# Editing a nanobody against the protease inhibitor Inh

The target is the protease inhibitor Inh from Sphingomonadales. Its site combines strands bearing aromatic and other hydrophobic side chains with loops rich in aspartate and glutamate.

Target sequence: MAGATSGQVSEAPDAVPSVESSWFEGRWTFADENCDLPSNWTLIGGGNFVSEDLTGTWQWDGEKLVLNLVDLALDEETGEAGGRFQMEGPVMVVGSDQITLFVEPDIYILNRCPS

Starting nanobody: EVQLVESGGGLVQPGRSLTLSCAASGFVFRFSAMGWYRQAPGKQRELVAAIRLTTRLYADSVKGRFTISRDNAKNSIYLQMNSLRPEDTALYYCALSRRGSSGRSESDYDYWGQGTQVTVSS

This is the structural model for those sequences.
């Protein structure tokens, strides 16, 4: 994967997908993993997000998928729960079972897991 | 392929400090856990410290003496080792998970460096 052409990055889609927020509901895994891993993402109706040691919210605003997450594991430097963080970006929808989420400078390809 | 390169090991006297560095090349998820493990001769490899996002964890034997940190721009983690003791003598390995796993189990780590030796002796 290293050695990308100078100045070339994966680009956000030109057009926003025409899907309702409920379309994103379900379990999703990264394309290079499988659905047996506890690290997959669960997007719950009503906007809750759950993964291994992560919780929070997700929202589809019609242009971007927005995640507001909390690491539930304790930070042993401070003795407190881990930090909050946000990630967001445009989505390219591929068929019914795959998305590409663009969070500059990264891309994340996720496959929907069977229910 | 991801490669991990450790540096900063050496021979030091008890009570002194060292900083270990580990640079990852290749693809690294923003969510990837990275960690330090160590193995002394004749012992099982054990977790020293790990970091995912901003969450840090430590082995009981190093709490208060060692600090892990991460520089995402350099795809690097660091281990500041203070108040070193002879029992800290070991080969120190850097490890990386490609997944969004918590990084709390050794089996969560997919990539391992070759290790850097730390020897604490008079």
């Amino acid at each position: 994967m290293a050695g990308a052409t100078s100045g070339q990055v994966s680009e956000a889609p030109d057009a926003v997908p025409s899907v309702e927020s409920s379309w994103f509901e379900g379990r999703w895994t990264f394309a290079d993993e499988n659905c047996d891993l506890p690290s997959n993402w669960t997007l719950i109706g009503g906007g809750n997000f759950v993964s291994e040691d992560l919780t929070g919210t997700w929202q589809w605003d019609g242009e971007k998928l927005v995640l507001n997450l909390v690491d539930l594991a304790l930070d042993e430097e401070t003795g407190e729960a881990g930090g909050r963080f946000q990630m967001e970006g445009p989505v390219m929808v591929v068929g019914s079972d795959q998305i590409t989420l663009f969070v500059e400078p990264d891309i994340y390809i996720l496959n929907r897991c069977p229910s | 392929e991801v490669q991990l390169v450790e540096s900063g090991g050496g021979l030091v006297q008890p009570g002194r400090s060292l900083t270990l560095s580990c640079a990852a090349s290749g693809f690294v998820f923003r969510f990837s856990a990275m960690g330090w493990y160590r193995q002394a001769p004749g012992k099982q490899r054990e977790l020293v410290a790990a970091i995912r996002l901003t969450t840090r964890l430590y082995a009981d034997s190093v709490k208060g003496r060692f600090t892990i940190s991460r520089d995402n721009a350099k795809n690097s983690i660091y281990l500041q080792m203070n108040s070193l003791r002879p029992e800290d003598t070991a080969l120190y390995y850097c490890a990386l998970s490609r997944r969004g796993s918590s990084g709390r189990s050794e089996s969560d780590y997919d990539y391992w460096g070759q290790g850097t030796q730390v020897t604490v002796s008079s």

Every structure and binding effect here is computed rather than measured. Numbering is sequential along each chain and follows no antibody scheme. All edits are to the binder, in its loops CDR1, CDR2 and CDR3, and each trial is compared with the running best, initially the starting design.

## Trial 1: Arg52Phe and Ser101His

What do new rings in CDR2 and CDR3 do?

Result: Predicted affinity falls, and the start is kept. Binder Arg52 forms a salt bridge with target Asp71, which phenylalanine cannot do, while binder Ser101 only grazes the target. The lost charge pair is a plausible cause, but the variant has no reliable pose.

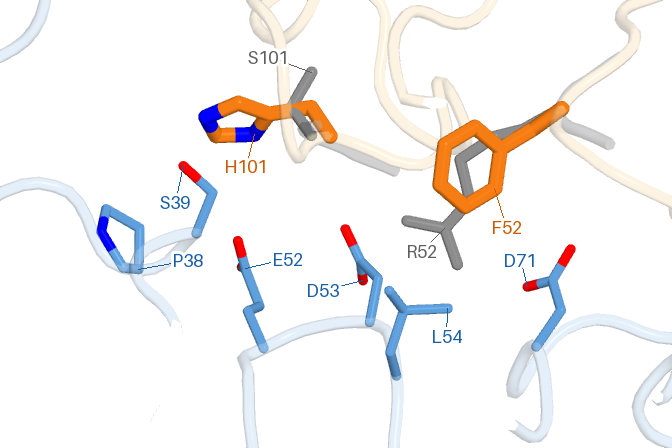
Arg52Phe and Ser101His near target Glu52 and Asp71, with old side chains gray, new ones orange and target residues blue. Dashes in these pictures mark polar contacts in a single prediction; the text follows the consensus of the predictions, so the two can differ.

## Trial 2: Phe29Ile and Arg98Lys

How do swaps that preserve hydrophobicity in CDR1 and charge in CDR3 fare?

Result: The variant ranks lower and is dropped. Binder Phe29 rests against target Phe30 and Tyr108, and binder Arg98 pairs with target Asp32. Side-chain shape may matter, though the new contacts are uncertain.

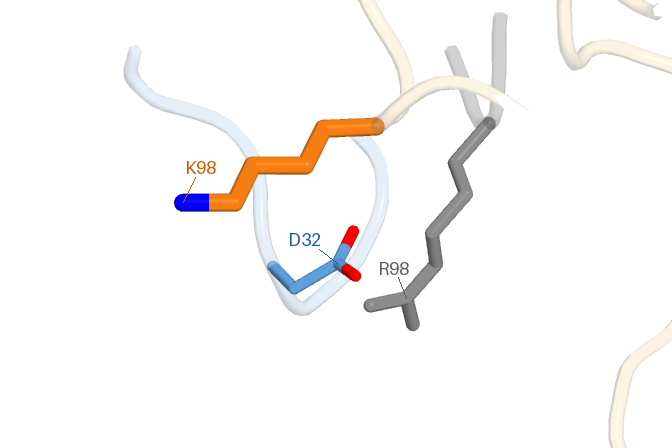
Arg98Lys beside target Asp32.

## Trial 3: Arg98Thr, Ser102Asp and Arg104Gln

What happens when CDR3 shifts toward negative charge?

Result: The predicted effect is negative. The edits remove salt bridges to target Asp32 and Asp53 and put an acid where serine hydrogen-bonds to target Glu52 and Asp53. Repulsion seems likely, although no dependable pose confirms it.

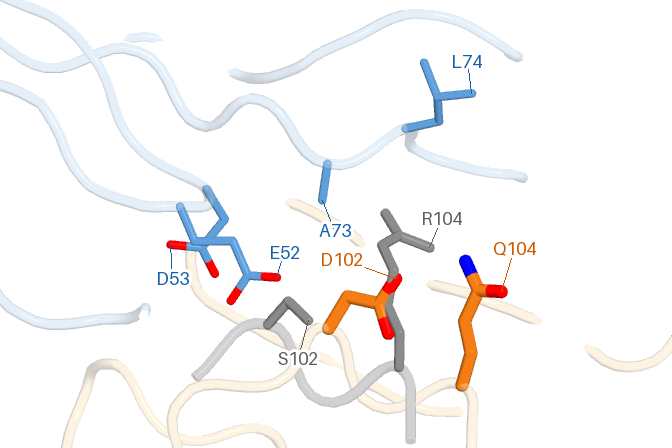
Ser102Asp and Arg104Gln near target Glu52 and Asp53.

## Trial 4: Tyr58Arg and Arg98Glu

What about a base in CDR2 and an acid in CDR3?

Result: This pair ranks below the start. Binder Tyr58 lies against target Glu77 and hydrogen-bonds to it. The variant cannot be placed reliably, but it loses that ring, and its Glu98 may repel target Asp32.

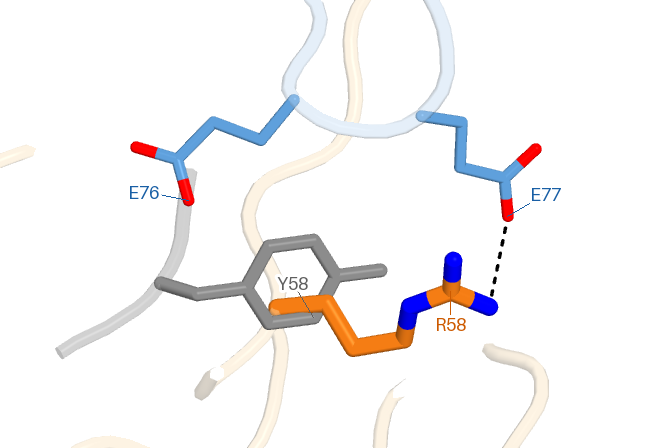
Tyr58Arg beside target Glu76 and Glu77.

## Trial 5: Thr54Asn, Arg99His and Ser102Val

How does an amide in CDR2 combine with histidine and valine in CDR3?

Result: Predicted affinity falls, so the start remains the running best. Binder Thr54 hydrogen-bonds to the backbone of target Gly83, binder Arg99 touches target Glu33 and Leu37, and binder Ser102 hydrogen-bonds to target Glu52. Valine lacks serine's hydroxyl, but the uncertain pose leaves the cause open.

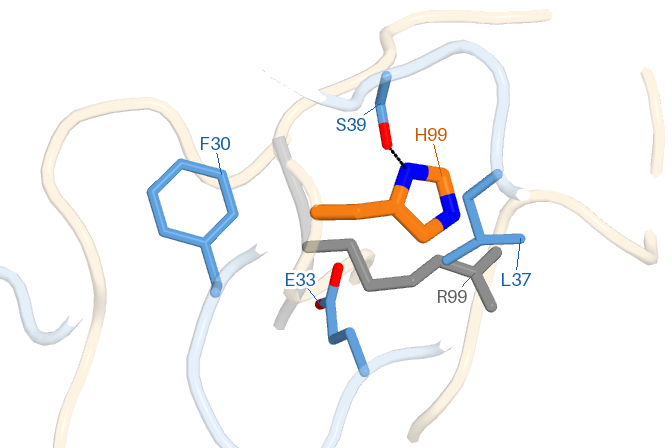
Arg99His near target Phe30, Glu33 and Leu37.

## Trial 6: Gly100Ser and Asp110Lys

What do an added hydroxyl and a charge reversal do in CDR3?

Result: Predicted affinity rises, and both edits are carried forward. Where glycine hardly reaches the target, binder Ser100 sits against target Ser39 and hydrogen-bonds to target Trp41. Binder Asp110 has no steady partner, whereas Lys110 forms a salt bridge with target Asp32, taking over from binder Arg98. A small hydrogen-bonding group and a base facing an acid both suit their surroundings, so either edit could be responsible.

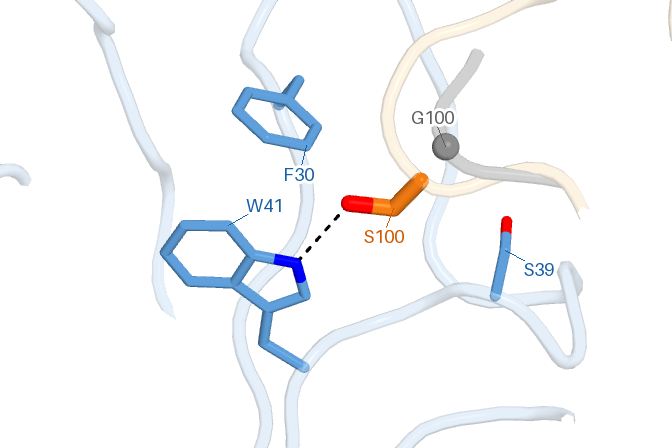
Gly100Ser among target Phe30, Ser39 and Trp41.

## Trial 7: Phe27Lys, Arg56Lys and Ser102Tyr

How do lysines in CDR1 and CDR2 fare alongside tyrosine in CDR3?

Result: The variant ranks far lower and is set aside. Binder Phe27 leans on target Asp106 and Tyr108, binder Arg56 bridges target Asp75 and Glu77, and binder Ser102 bonds to target Glu52. Lysine may not span the acids as arginine's broad tip does, but no trustworthy pose shows this.

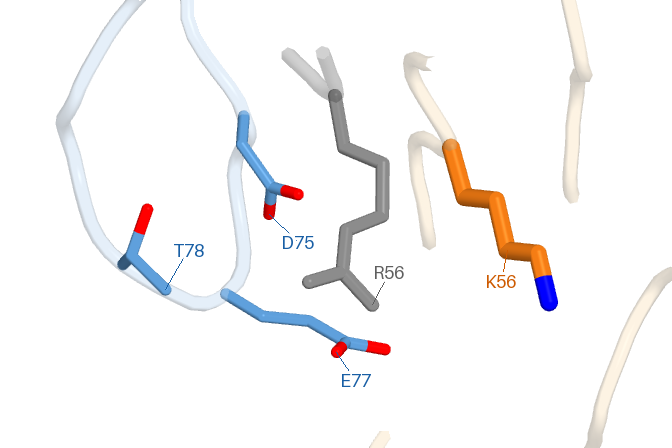
Arg56Lys beside target Asp75 and Glu77.

## Trial 8: Phe27Pro and Arg56Tyr

What if the same CDR1 and CDR2 positions take proline and tyrosine?

Result: Predicted affinity falls sharply. The binder gives up its aromatic contact from position 27 to target Tyr108 and its charge facing target Asp75 and Glu77. Proline may also distort CDR1, though the bound arrangement is unresolved.

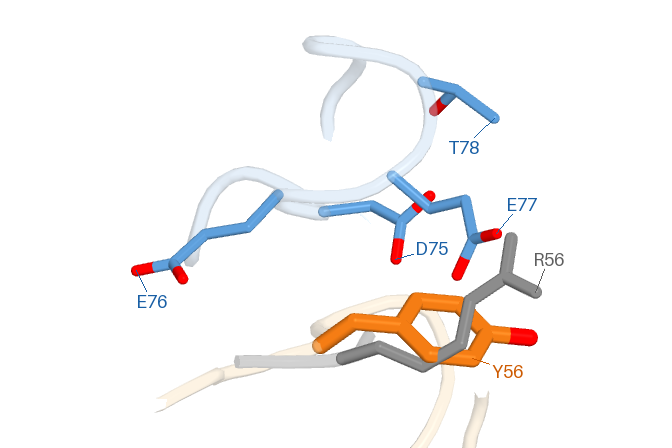
Arg56Tyr, laid onto the earlier pose, near target Asp75, Glu76 and Glu77.

## Trial 9: Arg52Val, Thr54Ala and Ser100Arg

What follows from smaller side chains in CDR2 and a larger one in CDR3?

Result: The predicted effect is strongly negative. Binder Thr54 makes little contact in the running best, so the likelier costs are Arg52's salt bridge to target Asp71 and Ser100's hydrogen bond to target Trp41. Without a reliable pose, this remains an inference.

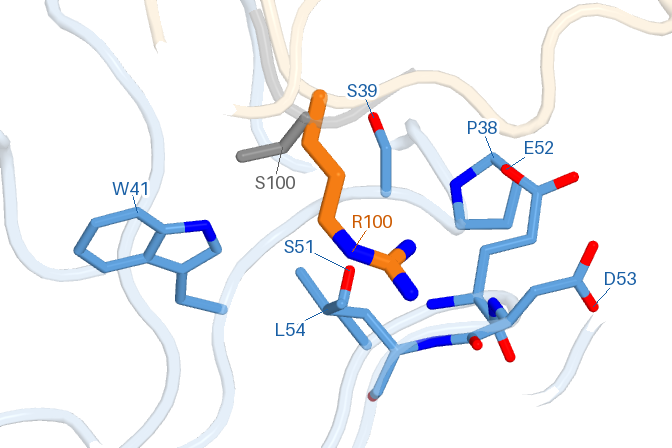
Ser100Arg, laid onto the earlier pose, near target Ser39, Trp41 and Glu52.

## Trial 10: Phe29Tyr, Tyr58Asp and Ser101Asp

How does a hydroxyl in CDR1 combine with acids in CDR2 and CDR3?

Result: The design ranks far lower. Binder Phe29 nestles among target Phe30, Met87 and Tyr108, where a hydroxyl may be hard to bury. Aspartate replacing binder Tyr58 could repel target Glu76 and Glu77, while binder Ser101 has little contact to lose. The variant's own contacts are unclear.

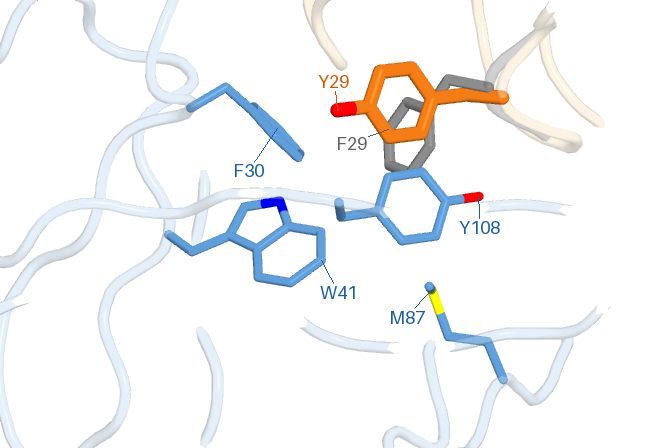
Phe29Tyr, laid onto the earlier pose, among target Phe30, Trp41, Met87 and Tyr108.

## Trial 11: Thr55Gln and Arg56Phe

What do a neighbouring amide and ring do in CDR2?

Result: Predicted affinity falls, leaving the trial 6 design as the running best. Binder Thr55 hydrogen-bonds to target Asp71 and touches target Ala73. Glutamine may be too long there, and phenylalanine cannot keep Arg56's salt bridges, but the model settles on no clear pose.

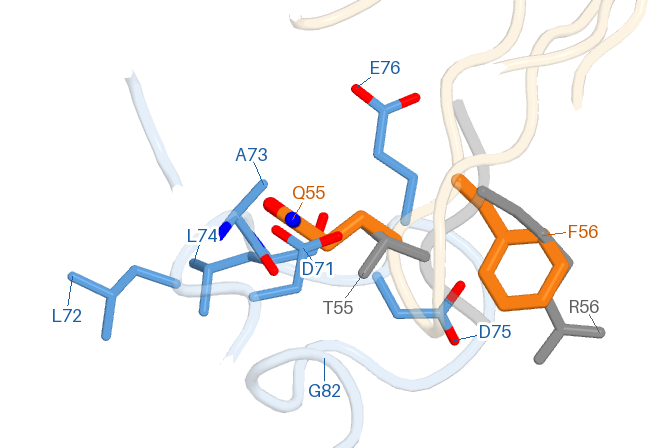
Thr55Gln and Arg56Phe, laid onto the earlier pose, near target Asp71, Ala73 and Asp75.

## Trial 12: Arg30Asp, Thr54Lys and Thr55Ala

What happens when CDR1 reverses a charge and CDR2 trades its threonines?

Result: Predicted affinity rises sharply, giving a new running best. Unlike the loosely engaged threonine, binder Lys54 lies against target Gly82, and their backbones hydrogen-bond. Binder Asp30 loses arginine's salt bridge to target Asp106, and binder Ala55 still touches target Ala73 but loses the bond to target Asp71. Elsewhere, binder Arg98 gains contact with target Glu33 and Leu37. These mixed changes do not fully explain so large a gain.

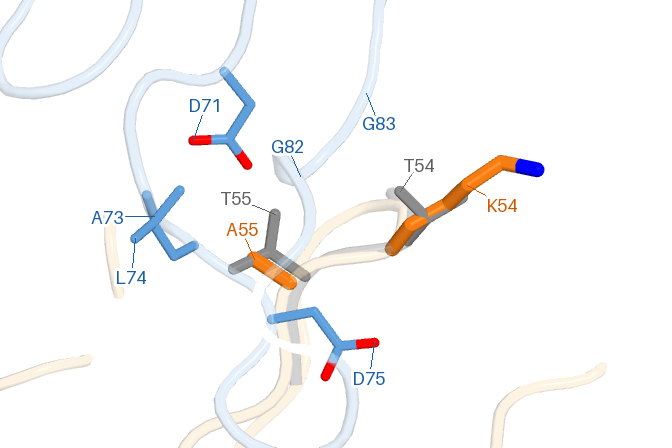
Thr55Ala and Thr54Lys near target Asp71, Ala73 and Gly82.

## Trial 13: Asp30Arg and Ala55Thr

What if two of those edits are undone while binder Lys54 stays?

Result: The variant ranks lower and is dropped. Binder Arg30 now bonds to the backbone of target Gln86 and binder Thr55 again to target Asp71, yet binder Lys54 loses its packing against target Gly82. Added hydrogen bonds do not guarantee a higher rank, and Lys54 alone apparently does not supply the whole previous gain.

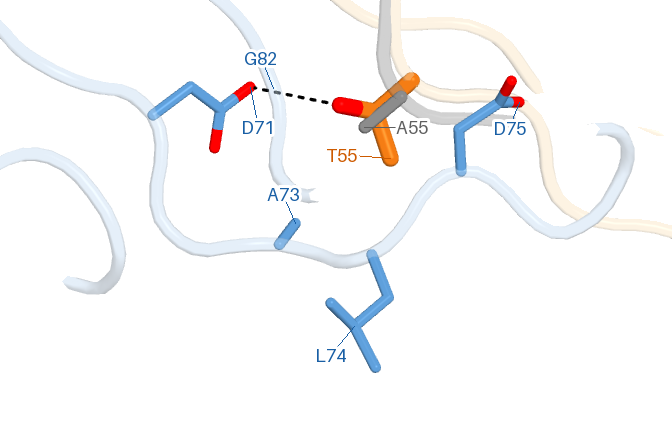
Ala55Thr near target Asp71, Ala73, Leu74 and Asp75.

## Trial 14: Lys54Glu and Ala55Ile

How does CDR2 respond to a charge reversal beside a larger hydrophobic residue?

Result: The predicted effect is strongly negative, so the trial 12 design stays. Binder Glu54 loses the hold on target Gly82 and merely brushes target Asp75, which may repel it. Binder Ile55 reaches beyond target Ala73 to Leu74, Asp75 and Gly82, while binder Phe29 loses contact with target Phe30 and Tyr108.

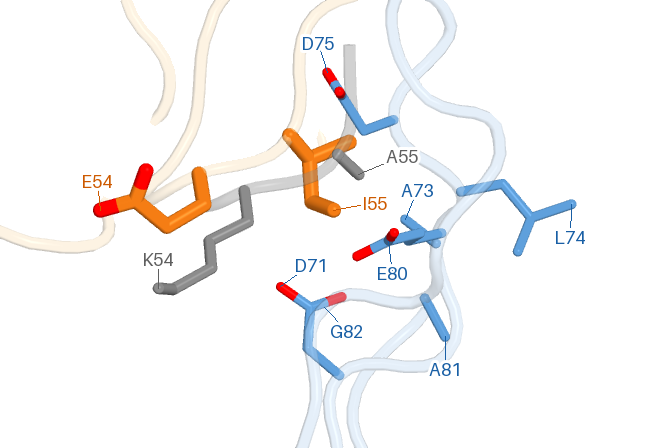
Ala55Ile and Lys54Glu near target Ala73, Asp75 and Gly82.

## Trial 15: Phe31Leu, Ala55Thr and Arg99Tyr

What if CDR1 loses a ring, CDR3 gains one and threonine returns to CDR2?

Result: The design ranks higher and becomes the running best. Binder Leu31 keeps contact with target Leu54 and Phe85 but releases Met87 and Trp41, and binder Phe29 now reaches that tryptophan. Binder Thr55 adds hydrogen bonds to target Asp71 and the Ala73 backbone. Binder Tyr99 gives up arginine's salt bridge to target Asp32, keeps the backbone bond to target Glu33, and lies against target Phe30 and Glu33. Better-fitting packing may explain the gain, but no edit is isolated, and Ala55Thr also appears in the lower-ranked trial 13.

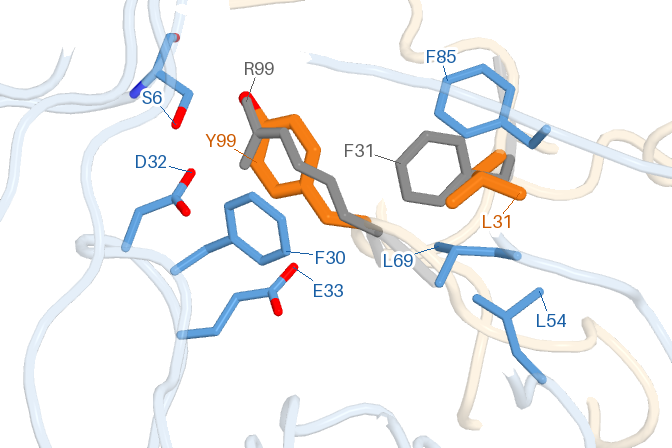
Arg99Tyr and Phe31Leu with target Phe30, Glu33, Leu54 and Phe85.

## Trial 16: Leu53His, Leu57Lys and Ser100His

How do more polar CDR2 residues combine with a new CDR3 ring?

Result: Predicted affinity falls steeply, and the edits are discarded. Binder His53 keeps contact with target Phe85 but loses Gly83, and binder Lys57 touches target Glu76 as leucine does. Binder His100 trades hydrogen bonds to target Ser39 and Trp41 for packing against target Phe30, Trp41 and Leu54. The pose shifts, possibly to accommodate that bulk.

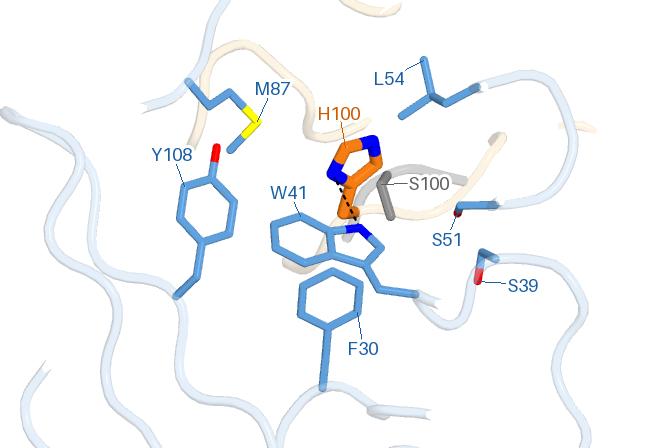
Ser100His among target Phe30, Ser39, Trp41 and Leu54.

## Trial 17: Phe29Ser, Tyr99Phe and Arg104Trp

What do serine in CDR1 and two aromatic replacements in CDR3 do?

Result: The variant ranks far lower and is not kept. Binder Ser29 hydrogen-bonds to target Tyr108 but no longer covers target Trp41, Phe85 and Met87. Binder Phe99 loses the backbone bond to target Glu33, and binder Trp104 replaces the salt bridge to target Asp53 with a hydrogen bond. Lost hydrophobic burial and charge pairing may both contribute.

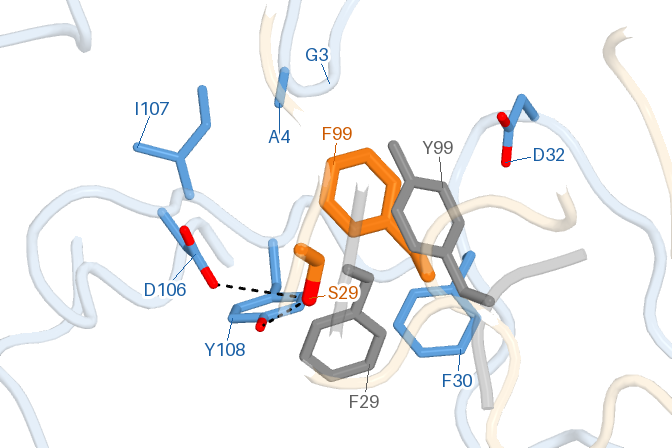
Tyr99Phe and Phe29Ser near target Phe30, Asp106 and Tyr108.

## The final design

The overall best is the trial 15 design, which ranks far higher than the start. It carries Arg30Asp, Phe31Leu, Thr54Lys, Arg99Tyr, Gly100Ser and Asp110Lys, and its interface is predicted with confidence.

Final nanobody: EVQLVESGGGLVQPGRSLTLSCAASGFVFDLSAMGWYRQAPGKQRELVAAIRLKTRLYADSVKGRFTISRDNAKNSIYLQMNSLRPEDTALYYCALSRYSSSGRSESDYKYWGQGTQVTVSS

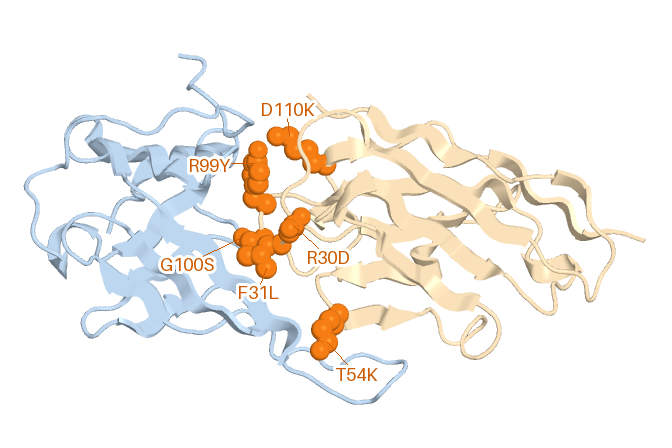
The final complex, with the target pale blue, the binder pale orange and side chains that differ from the start as orange spheres.

## What this target wants from a binder

Because the edits come in groups, preferences at single positions are inferences. On the target's strands, the predictions favor hydrophobic cover: binder Phe27, Phe29, Leu31, Leu53 and Tyr99 over target Phe30, Trp41, Phe85, Met87 and Tyr108.

Around that patch, they favor bases facing acids. Binder Arg52 meets target Asp71, Arg56 meets target Asp75 and Glu77, framework Lys63 meets target Glu76, Arg104 meets target Asp53, and Lys110 meets target Asp32. They also favor a small hydrogen-bonding serine at binder position 100, lysine at 54, compact alanine or threonine at 55, and tyrosine at 58.

The predictions argue against replacing binder Phe29, Arg52 or Arg56, adding bulk beyond serine at position 100, or placing acids at 54, 58, 98 or 102, close to the target's own.